# Reading a mixed-charge protein surface, one replacement at a time

The target was a cold-shock protein from *Pseudomonas*, a member of a family of small nucleic-acid-binding proteins. The binder was a 94-residue minibinder. The site posed a problem of mixed chemistry. The target's Asp13, Asp15 and Asp18 put negative charge in one loop region, close to the aromatic ring of its Phe20. Elsewhere lay the positive charges of its Arg12, Lys26 and Lys58, with His22, Leu31 and Tyr33 among them. A binder therefore had to match opposite charges in different places while also covering greasy and aromatic surface.

All structures and outcomes here were computed, not measured: a structure prediction model scored the interface of each variant, and shifts in that score stand in for shifts in binding.

Target sequence: MSDKIGRTGKVRDMDEVDKFGHIDVKYDKKLVYLPPEQAGDLEDGVEVVFDIEVVNGKPHAVNVKRK

Starting binder, the first baseline: PSLREIAMALIRQFLRLVELGRRLVKSPAIRRRINSLERTLYEGGYYDPYYEYEEEYEPWDVRVIYMLPRKVERLIEEGLRRQRRKKKGKKKNQ

Each step changed the current baseline. Try to guess each outcome once the replacements and the old contacts have been described.

## 1. Y53K

The replacement put a lysine where the binder had Tyr53, in its third helix. The tyrosine had no steady contact with the target, so an aromatic ring was exchanged for a positive charge away from the interface.

The score came out essentially unchanged, and the baseline kept Tyr53. Lys53 made no steady contact either, which fits a position that had little direct say in binding.

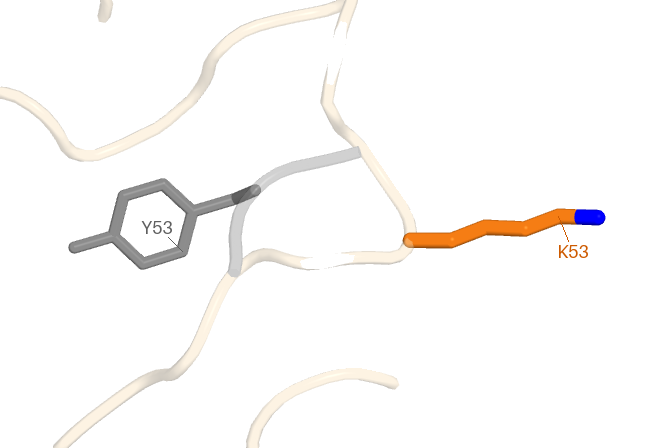
Close-up of Y53K, with the old side chain in gray and the new one in orange; target residues would be blue, but none is close enough to be drawn. Dashes in these pictures mark polar contacts in a single prediction; the discussion ignores those that don't recur across predictions.

## 2. R63E

Arg63 sat in the binder's fourth helix and packed against the target's Pro36. The replacement reversed its charge, from positive to negative.

The variant was superior by the score, and Glu63 entered the baseline. Yet Glu63 itself had no steady contact with the target. Elsewhere, the backbone of the binder's Ser36 gained a hydrogen bond to the target's Arg12, and the binder's Lys71 came to pack on the target's Phe20. Those gains may have contributed, but the contacts do not show why the charge reversal should have produced them.

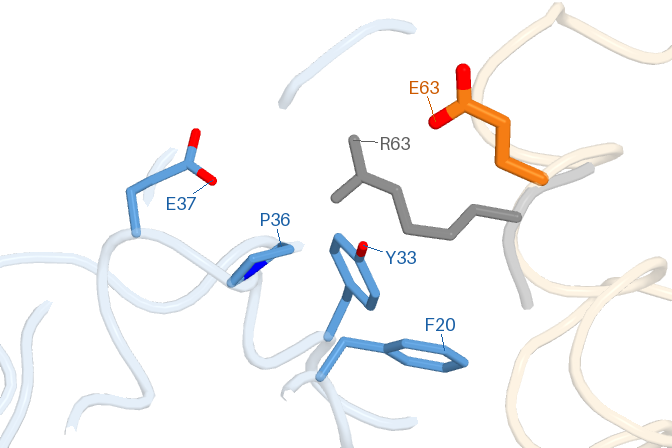
Close-up of R63E, with the target's Phe20, Tyr33, Pro36 and Glu37.

## 3. R39K, E43I, G44S and Y46F

Four neighboring binder positions changed together. Arg39 lay near the like charge of the target's Arg12. Glu43 formed a salt bridge with that arginine and packed on the target's Lys26 and Leu31. Gly44 made only marginal contacts. Tyr46 hydrogen-bonded to the target's His22 and packed on it.

The combination was disfavored by the calculation, and the baseline stayed put. Ile43 kept its packing and its backbone pairing with the target's Leu31 but had no charge to offer Arg12. Phe46 packed on the target's Lys58 and lost the hydrogen bond to His22. Lost polar contacts probably mattered, though the step could not say which replacement was responsible.

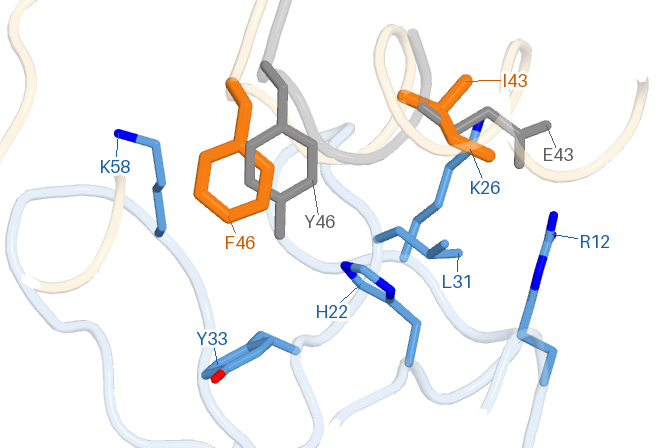
Close-up of E43I and Y46F, with the target's Arg12, His22, Lys26, Leu31, Tyr33 and Lys58.

## 4. K71H

The binder's Lys71, in the fourth helix, reached into the acidic loop. It formed a salt bridge with the target's Asp15, hydrogen-bonded to the backbone of Asp13, and packed on Asp18 and Phe20. Histidine is shorter and less reliably charged.

The calculation disfavored the variant by a wide margin, so Lys71 stayed. The model no longer settled on a trustworthy binding arrangement, leaving no new contacts to read. Loss of a full positive charge beside the aspartates is a plausible reason in this baseline.

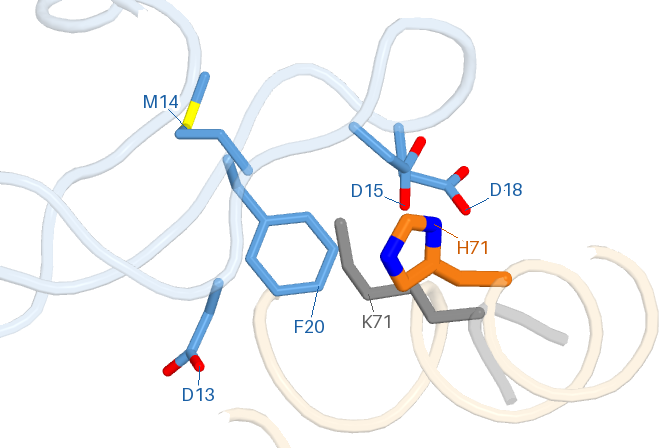
Close-up of K71H, the variant laid onto the earlier design's pose, with the target's Asp13, Met14, Asp15, Asp18 and Phe20.

## 5. P59N

Pro59 lay in a binder loop without steady contact with the target. Asparagine brought a polar side chain and a more flexible backbone.

This replacement was predicted to boost binding, and Asn59 joined the baseline. It only grazed the target's Asn56 and Lys58. Meanwhile the binder's Glu58 lost its packing on Asn56, and its Trp60 lost packing on the target's Tyr33 and Lys58. The listed contacts therefore do not account for the gain.

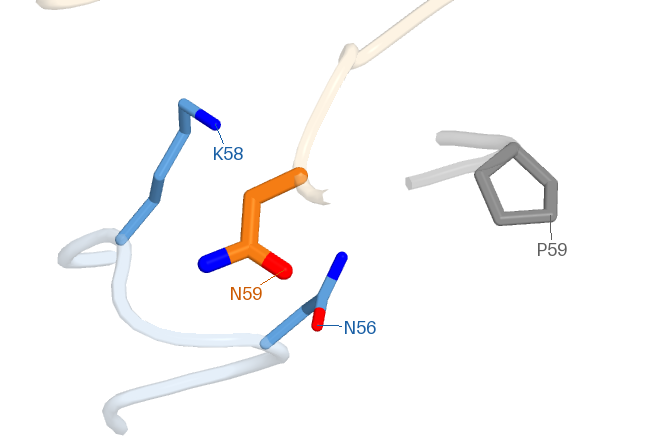
Close-up of P59N, the old binder laid onto the new pose, with the target's Asn56 and Lys58.

## 6. R74D

The binder's Arg74, further along the fourth helix, formed salt bridges with the target's Asp15 and Asp18 and packed on Val17. The replacement set a negative charge in its place.

The variant was far inferior by the score, and Arg74 was retained. No dependable pose emerged. The likely reason is simple electrostatics: an aspartate facing two aspartates would repel where arginine had attracted.

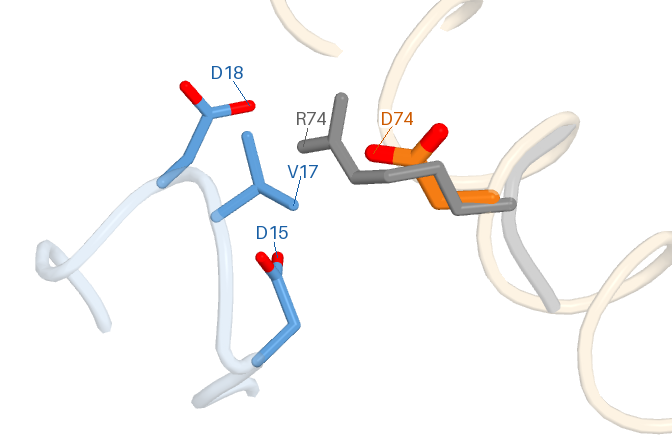
Close-up of R74D, the variant laid onto the earlier design's pose, with the target's Asp15, Val17 and Asp18.

## 7. D61H

The binder's Asp61, in a loop, touched the target's Lys58 only lightly. Histidine removed its negative charge and added a ring.

Binding was predicted to diminish sharply, and the baseline held on to Asp61. The model offered no pose worth trusting. Losing a charge opposite to that of Lys58 could have hurt, although so light a contact hardly explains so large a drop.

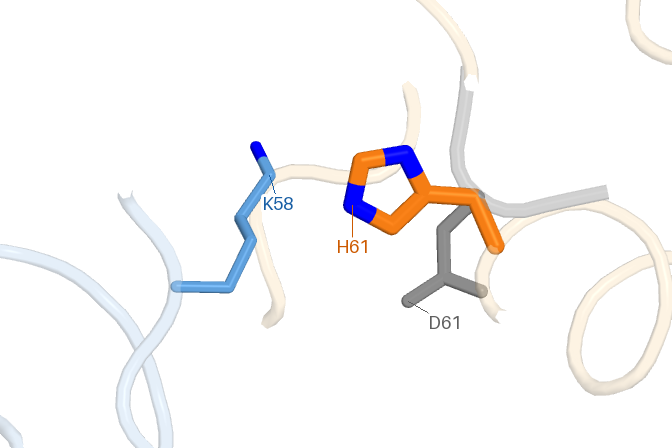
Close-up of D61H, with the target's Lys58.

## 8. Y46L

The binder's Tyr46 was back under test, this time alone. It hydrogen-bonded to the target's His22 and packed on His22 and Lys58. Leucine kept some greasy bulk but had neither hydroxyl nor ring.

The variant was inferior by the score, and Tyr46 remained. Leu46 made only slight contact with His22. Nearby, the binder's Glu43 lost its salt bridge with the target's Arg12, while new backbone hydrogen bonds formed from Glu43 to Lys26 and from Gly44 to Leu31. Leucine's inability to replace the tyrosine's polar contact is the likeliest reason.

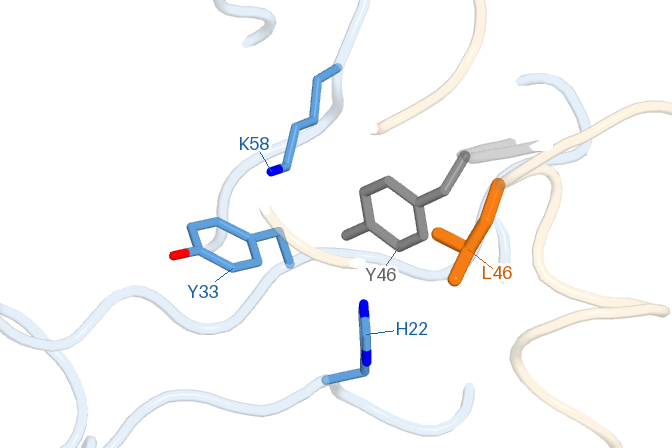
Close-up of Y46L, with the target's His22, Tyr33 and Lys58.

## 9. D61Q

Here the binder's Asp61, still lightly touching the target's Lys58, gave way to glutamine: polar, longer and uncharged.

The calculation strongly disfavored it, and the baseline was unchanged. Gln61 touched Lys58 as lightly as before. Some contacts were gained through the binder's Glu58 and Trp60, but its Arg33 lost a salt bridge with the target's Asp44 and a hydrogen bond to the backbone of Met14. The missing negative charge near Lys58 may have played a part.

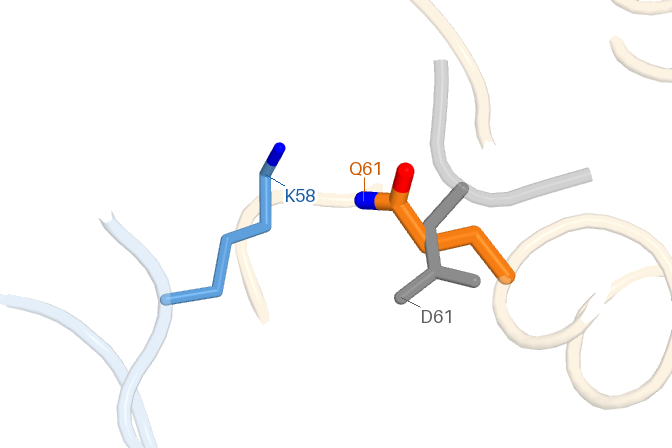
Close-up of D61Q, with the target's Lys58.

## 10. N59Q, V64I, K71Y and R74N

Four replacements arrived at once. The binder's Asn59 grazed the target's Asn56 and Lys58, and Val64 packed on Phe20 and Tyr33. Lys71 held a salt bridge with Asp15 and hydrogen bonds to the backbone of Asp13, Asp18 and Phe20. Arg74 formed salt bridges with Asp15 and Asp18.

The set was far inferior by the score, so none of it was carried forward. The model gave no reliable pose. Two positive charges facing the acidic loop had vanished together, a probable cause, but the step could not divide the blame among the four.

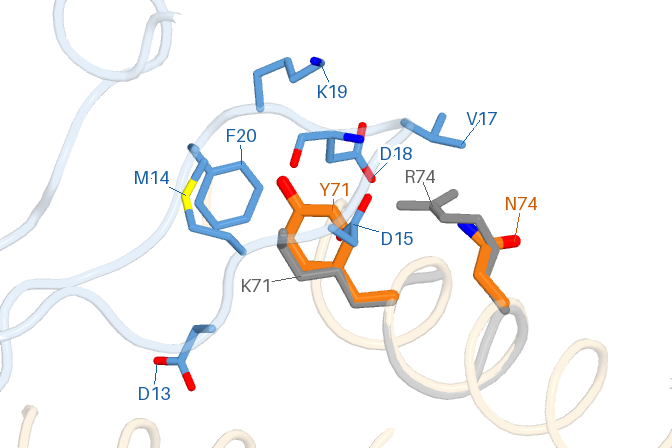
Close-up of K71Y and R74N, the variant laid onto the earlier design's pose, with the target's Asp13, Met14, Asp15, Val17, Asp18, Lys19 and Phe20.

## 11. R33K, M67E, P69V and K71H

The binder's Arg33, in its second helix, formed a salt bridge with the target's Asp44 and hydrogen-bonded to the backbone of Met14. Met67 packed on Asp18 and Phe20, Pro69 had no steady contact, and Lys71 kept the contacts described in step 10.

The score barely moved, and the baseline was not replaced. Lys33 lost its steady contacts. Glu67 still packed on Phe20 but sat near the like charge of Asp15, while His71 packed on Asp13 and Asp15. The binder's Trp60 regained packing on the target's Tyr33 and Lys58. Gains and losses may have offset one another.

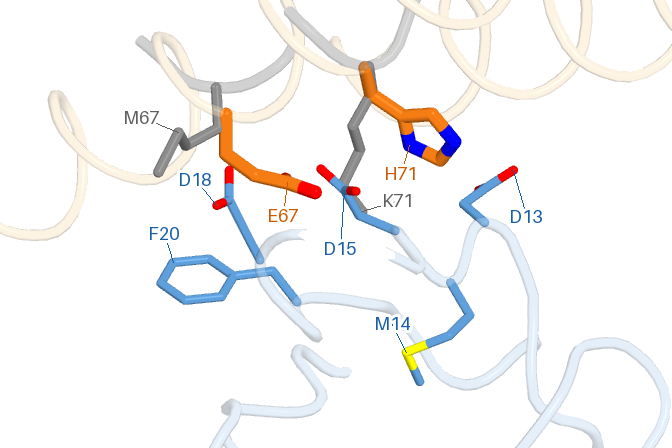
Close-up of K71H and M67E, with the target's Asp13, Met14, Asp15, Asp18 and Phe20.

## 12. L37T

The binder's Leu37, in the second helix, packed on the target's Asp13. Threonine was smaller and more polar.

A large drop in predicted binding followed, and Leu37 stayed in the baseline. No pose could be trusted. Reduced packing bulk is a reasonable inference, but one contact seems too little to explain the whole loss.

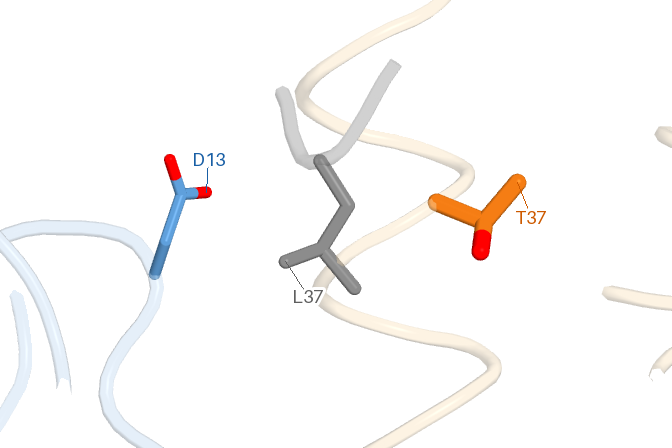
Close-up of L37T, with the target's Asp13.

## 13. E43L

The binder's Glu43 was replaced alone. It formed a salt bridge with the target's Arg12, packed on Lys26 and Leu31, and shared a backbone hydrogen bond with Leu31, despite the nearby like charge of Asp24.

The variant was strongly disfavored by the calculation, and Glu43 was kept. Leu43 retained the backbone pairing and the packing on Leu31, but lost the salt bridge and the contact with Lys26. That points to the negative charge, more than greasy bulk, as what this spot needed.

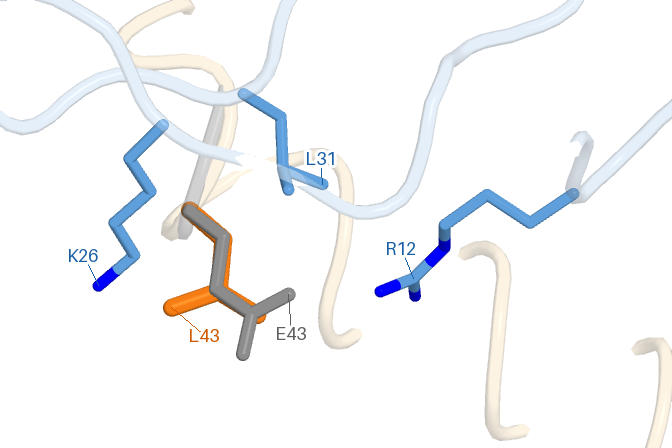
Close-up of E43L, with the target's Arg12, Lys26 and Leu31.

## 14. R33K, L68M, K71H and K87A

The binder's Arg33 and Lys71 still had their contacts with Asp44, Met14 and the acidic loop. Leu68 and Lys87, both in the fourth helix, had no steady contact with the target.

Together the replacements were superior by the score, and all four entered the baseline. Met68 now packed on the target's Phe20, and His71 packed on Asp13, Asp15 and Phe20. The binder's Arg70 gained a salt bridge with Asp18. Lys33 only brushed Asp44, and Ala87 touched nothing steadily. Added contact around Phe20 may have helped, but no single replacement can claim the gain.

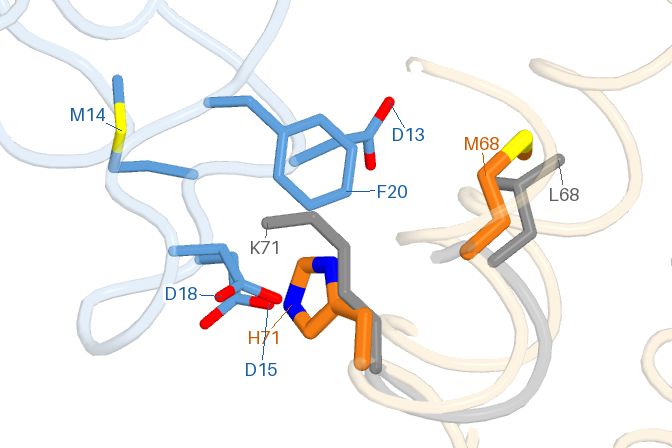
Close-up of K71H and L68M, with the target's Asp13, Met14, Asp15, Asp18 and Phe20.

## 15. L37Y, R39Y, D61N and M68Y

The binder's Leu37 packed on the target's Asp13, Arg39 lay near Arg12, Asp61 packed on Lys58, and Met68 packed on Phe20. Three became tyrosines, and Asp61 became a neutral asparagine.

The combination was far inferior by the score, leaving the baseline as it was. With no confident arrangement to inspect, the cause stayed open. Three bulky rings may have been hard to fit at once.

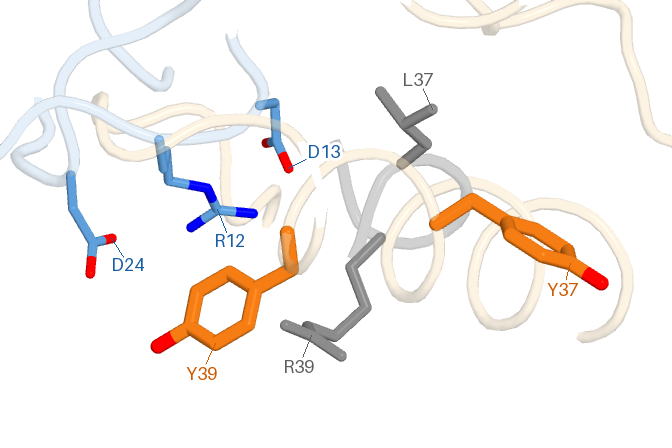
Close-up of R39Y and L37Y, the variant laid onto the earlier design's pose, with the target's Arg12, Asp13 and Asp24.

## 16. D61H

This replacement had been tried in step 7, but the baseline had since changed. The binder's Asp61 now packed on the target's Lys58.

Histidine was again disfavored by the calculation, though less severely, and Asp61 stayed. His61 only skimmed Lys58, and the backbone of the binder's Asn59 lost its hydrogen bond to that lysine. Loss of the opposite charge remained a sensible explanation.

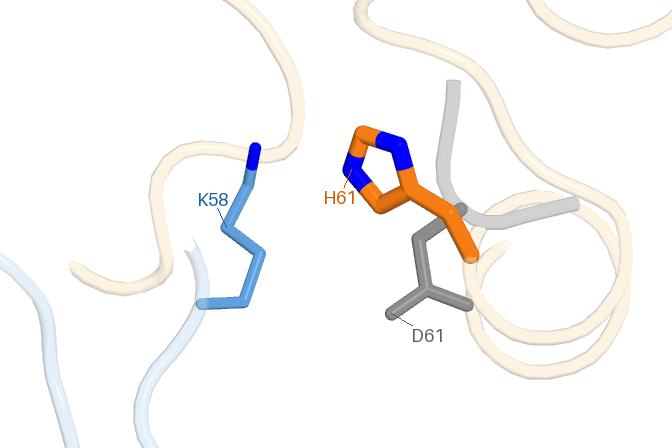
Close-up of D61H, with the target's Lys58.

## 17. R82E

The binder's Arg82 lay far along the fourth helix, without steady contact with the target. Glutamate reversed its charge.

Predicted binding diminished greatly, and Arg82 was kept. The model lost confidence in any pose. No contact at the interface explains this result.

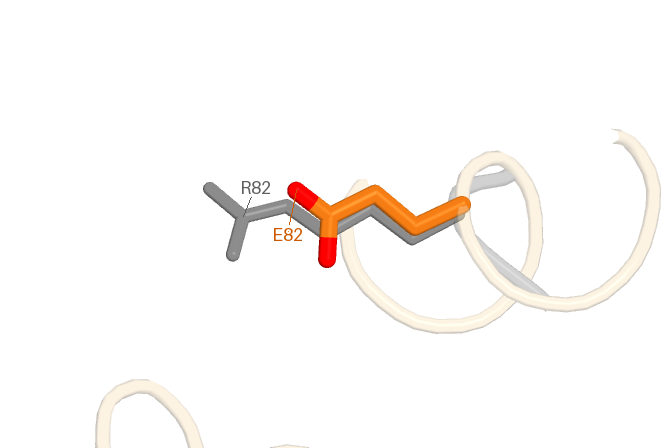
Close-up of R82E, the variant laid onto the earlier design's pose; no target residue is close enough to be drawn.

## 18. K26R

The binder's own Lys26, in a loop, had no steady contact with the target. Arginine preserved the positive charge.

Even so, the variant was far inferior by the score, and the baseline kept Lys26. Arg26 made no steady contact, but the whole pose shifted. The binder's Asn59, Asp61 and Met68 lost their contacts with the target's Lys58 and Phe20. Why so mild a replacement would move the pose is not evident.

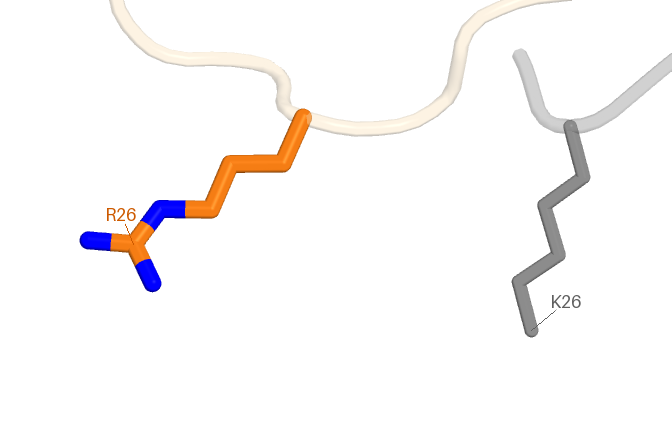
Close-up of K26R, the old binder laid onto the new pose; no target residue is close enough to be drawn.

## 19. P1L, W60Y, M68K and K88G

Of these four binder residues, only Met68 had a steady contact, packing on the target's Phe20. Pro1, Trp60 and Lys88 had none.

The group was heavily disfavored by the calculation, and the baseline stood. No reliable pose was found. Exchanging greasy Met68 for charged lysine may have weakened the Phe20 contact, but the other three replacements cloud that reading.

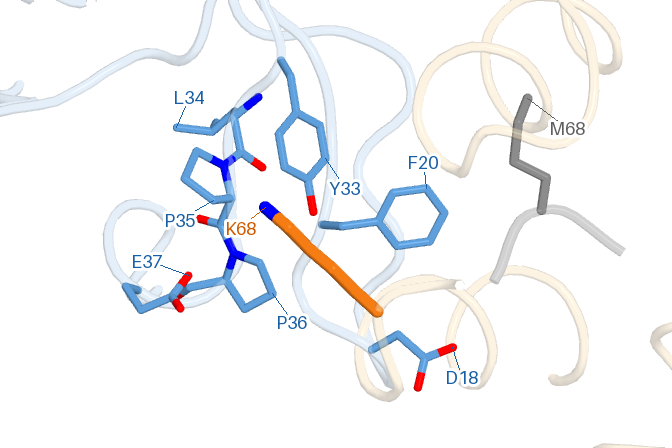
Close-up of M68K, the variant laid onto the earlier design's pose, with the target's Asp18, Phe20, Tyr33, Leu34, Pro35, Pro36 and Glu37.

## The overall best design

The best design was the baseline set in step 14. It carried R33K, P59N, R63E, L68M, K71H and K87A, and was far superior to the start by the score.

Final binder: PSLREIAMALIRQFLRLVELGRRLVKSPAIRRKINSLERTLYEGGYYDPYYEYEEEYENWDVEVIYMMPRHVERLIEEGLRRQRRKAKGKKKNQ

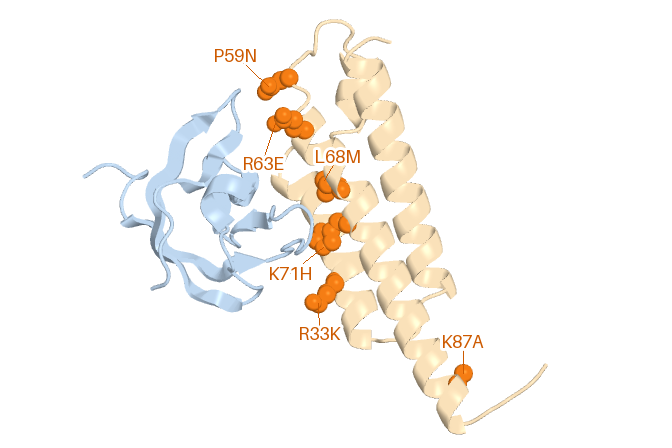
The whole final complex, with the target in pale blue, the binder in pale orange, and the side chains that differ from the start as orange spheres.

## What this target wants from a binder

The predictions favored matching charge to place. Facing the target's Asp15 and Asp18, position 74 needed a positive side chain: aspartate alone was costly, and asparagine failed in company. Position 43 favored glutamate, which paired with the target's Arg12; leucine alone did badly, as did a group containing isoleucine. Position 61 favored aspartate near Lys58, since histidine lost twice and glutamine once.

Position 46 favored tyrosine, which combined a hydrogen bond to His22 with packing. Leucine was inferior alone, and phenylalanine was part of an inferior group. Position 37 favored leucine over threonine, while tyrosine there was tested only in a failing group.

Around the target's Phe20, the best design used greasy side chains at positions 64, 67 and 68. The support is softer here, because these positions were only ever changed in groups, and one group with glutamate at 67 held level. Position 71 teaches caution: histidine failed alone in an early baseline, yet belonged to the later group that gained.

The predictions therefore advise against placing negative charge beside the aspartate loop at position 74, or trading away the charged and polar partners of Arg12, His22 and Lys58. They also warn against assuming that distant positions are free: Y53K changed little, but R82E and K26R were costly without any direct contact to explain it.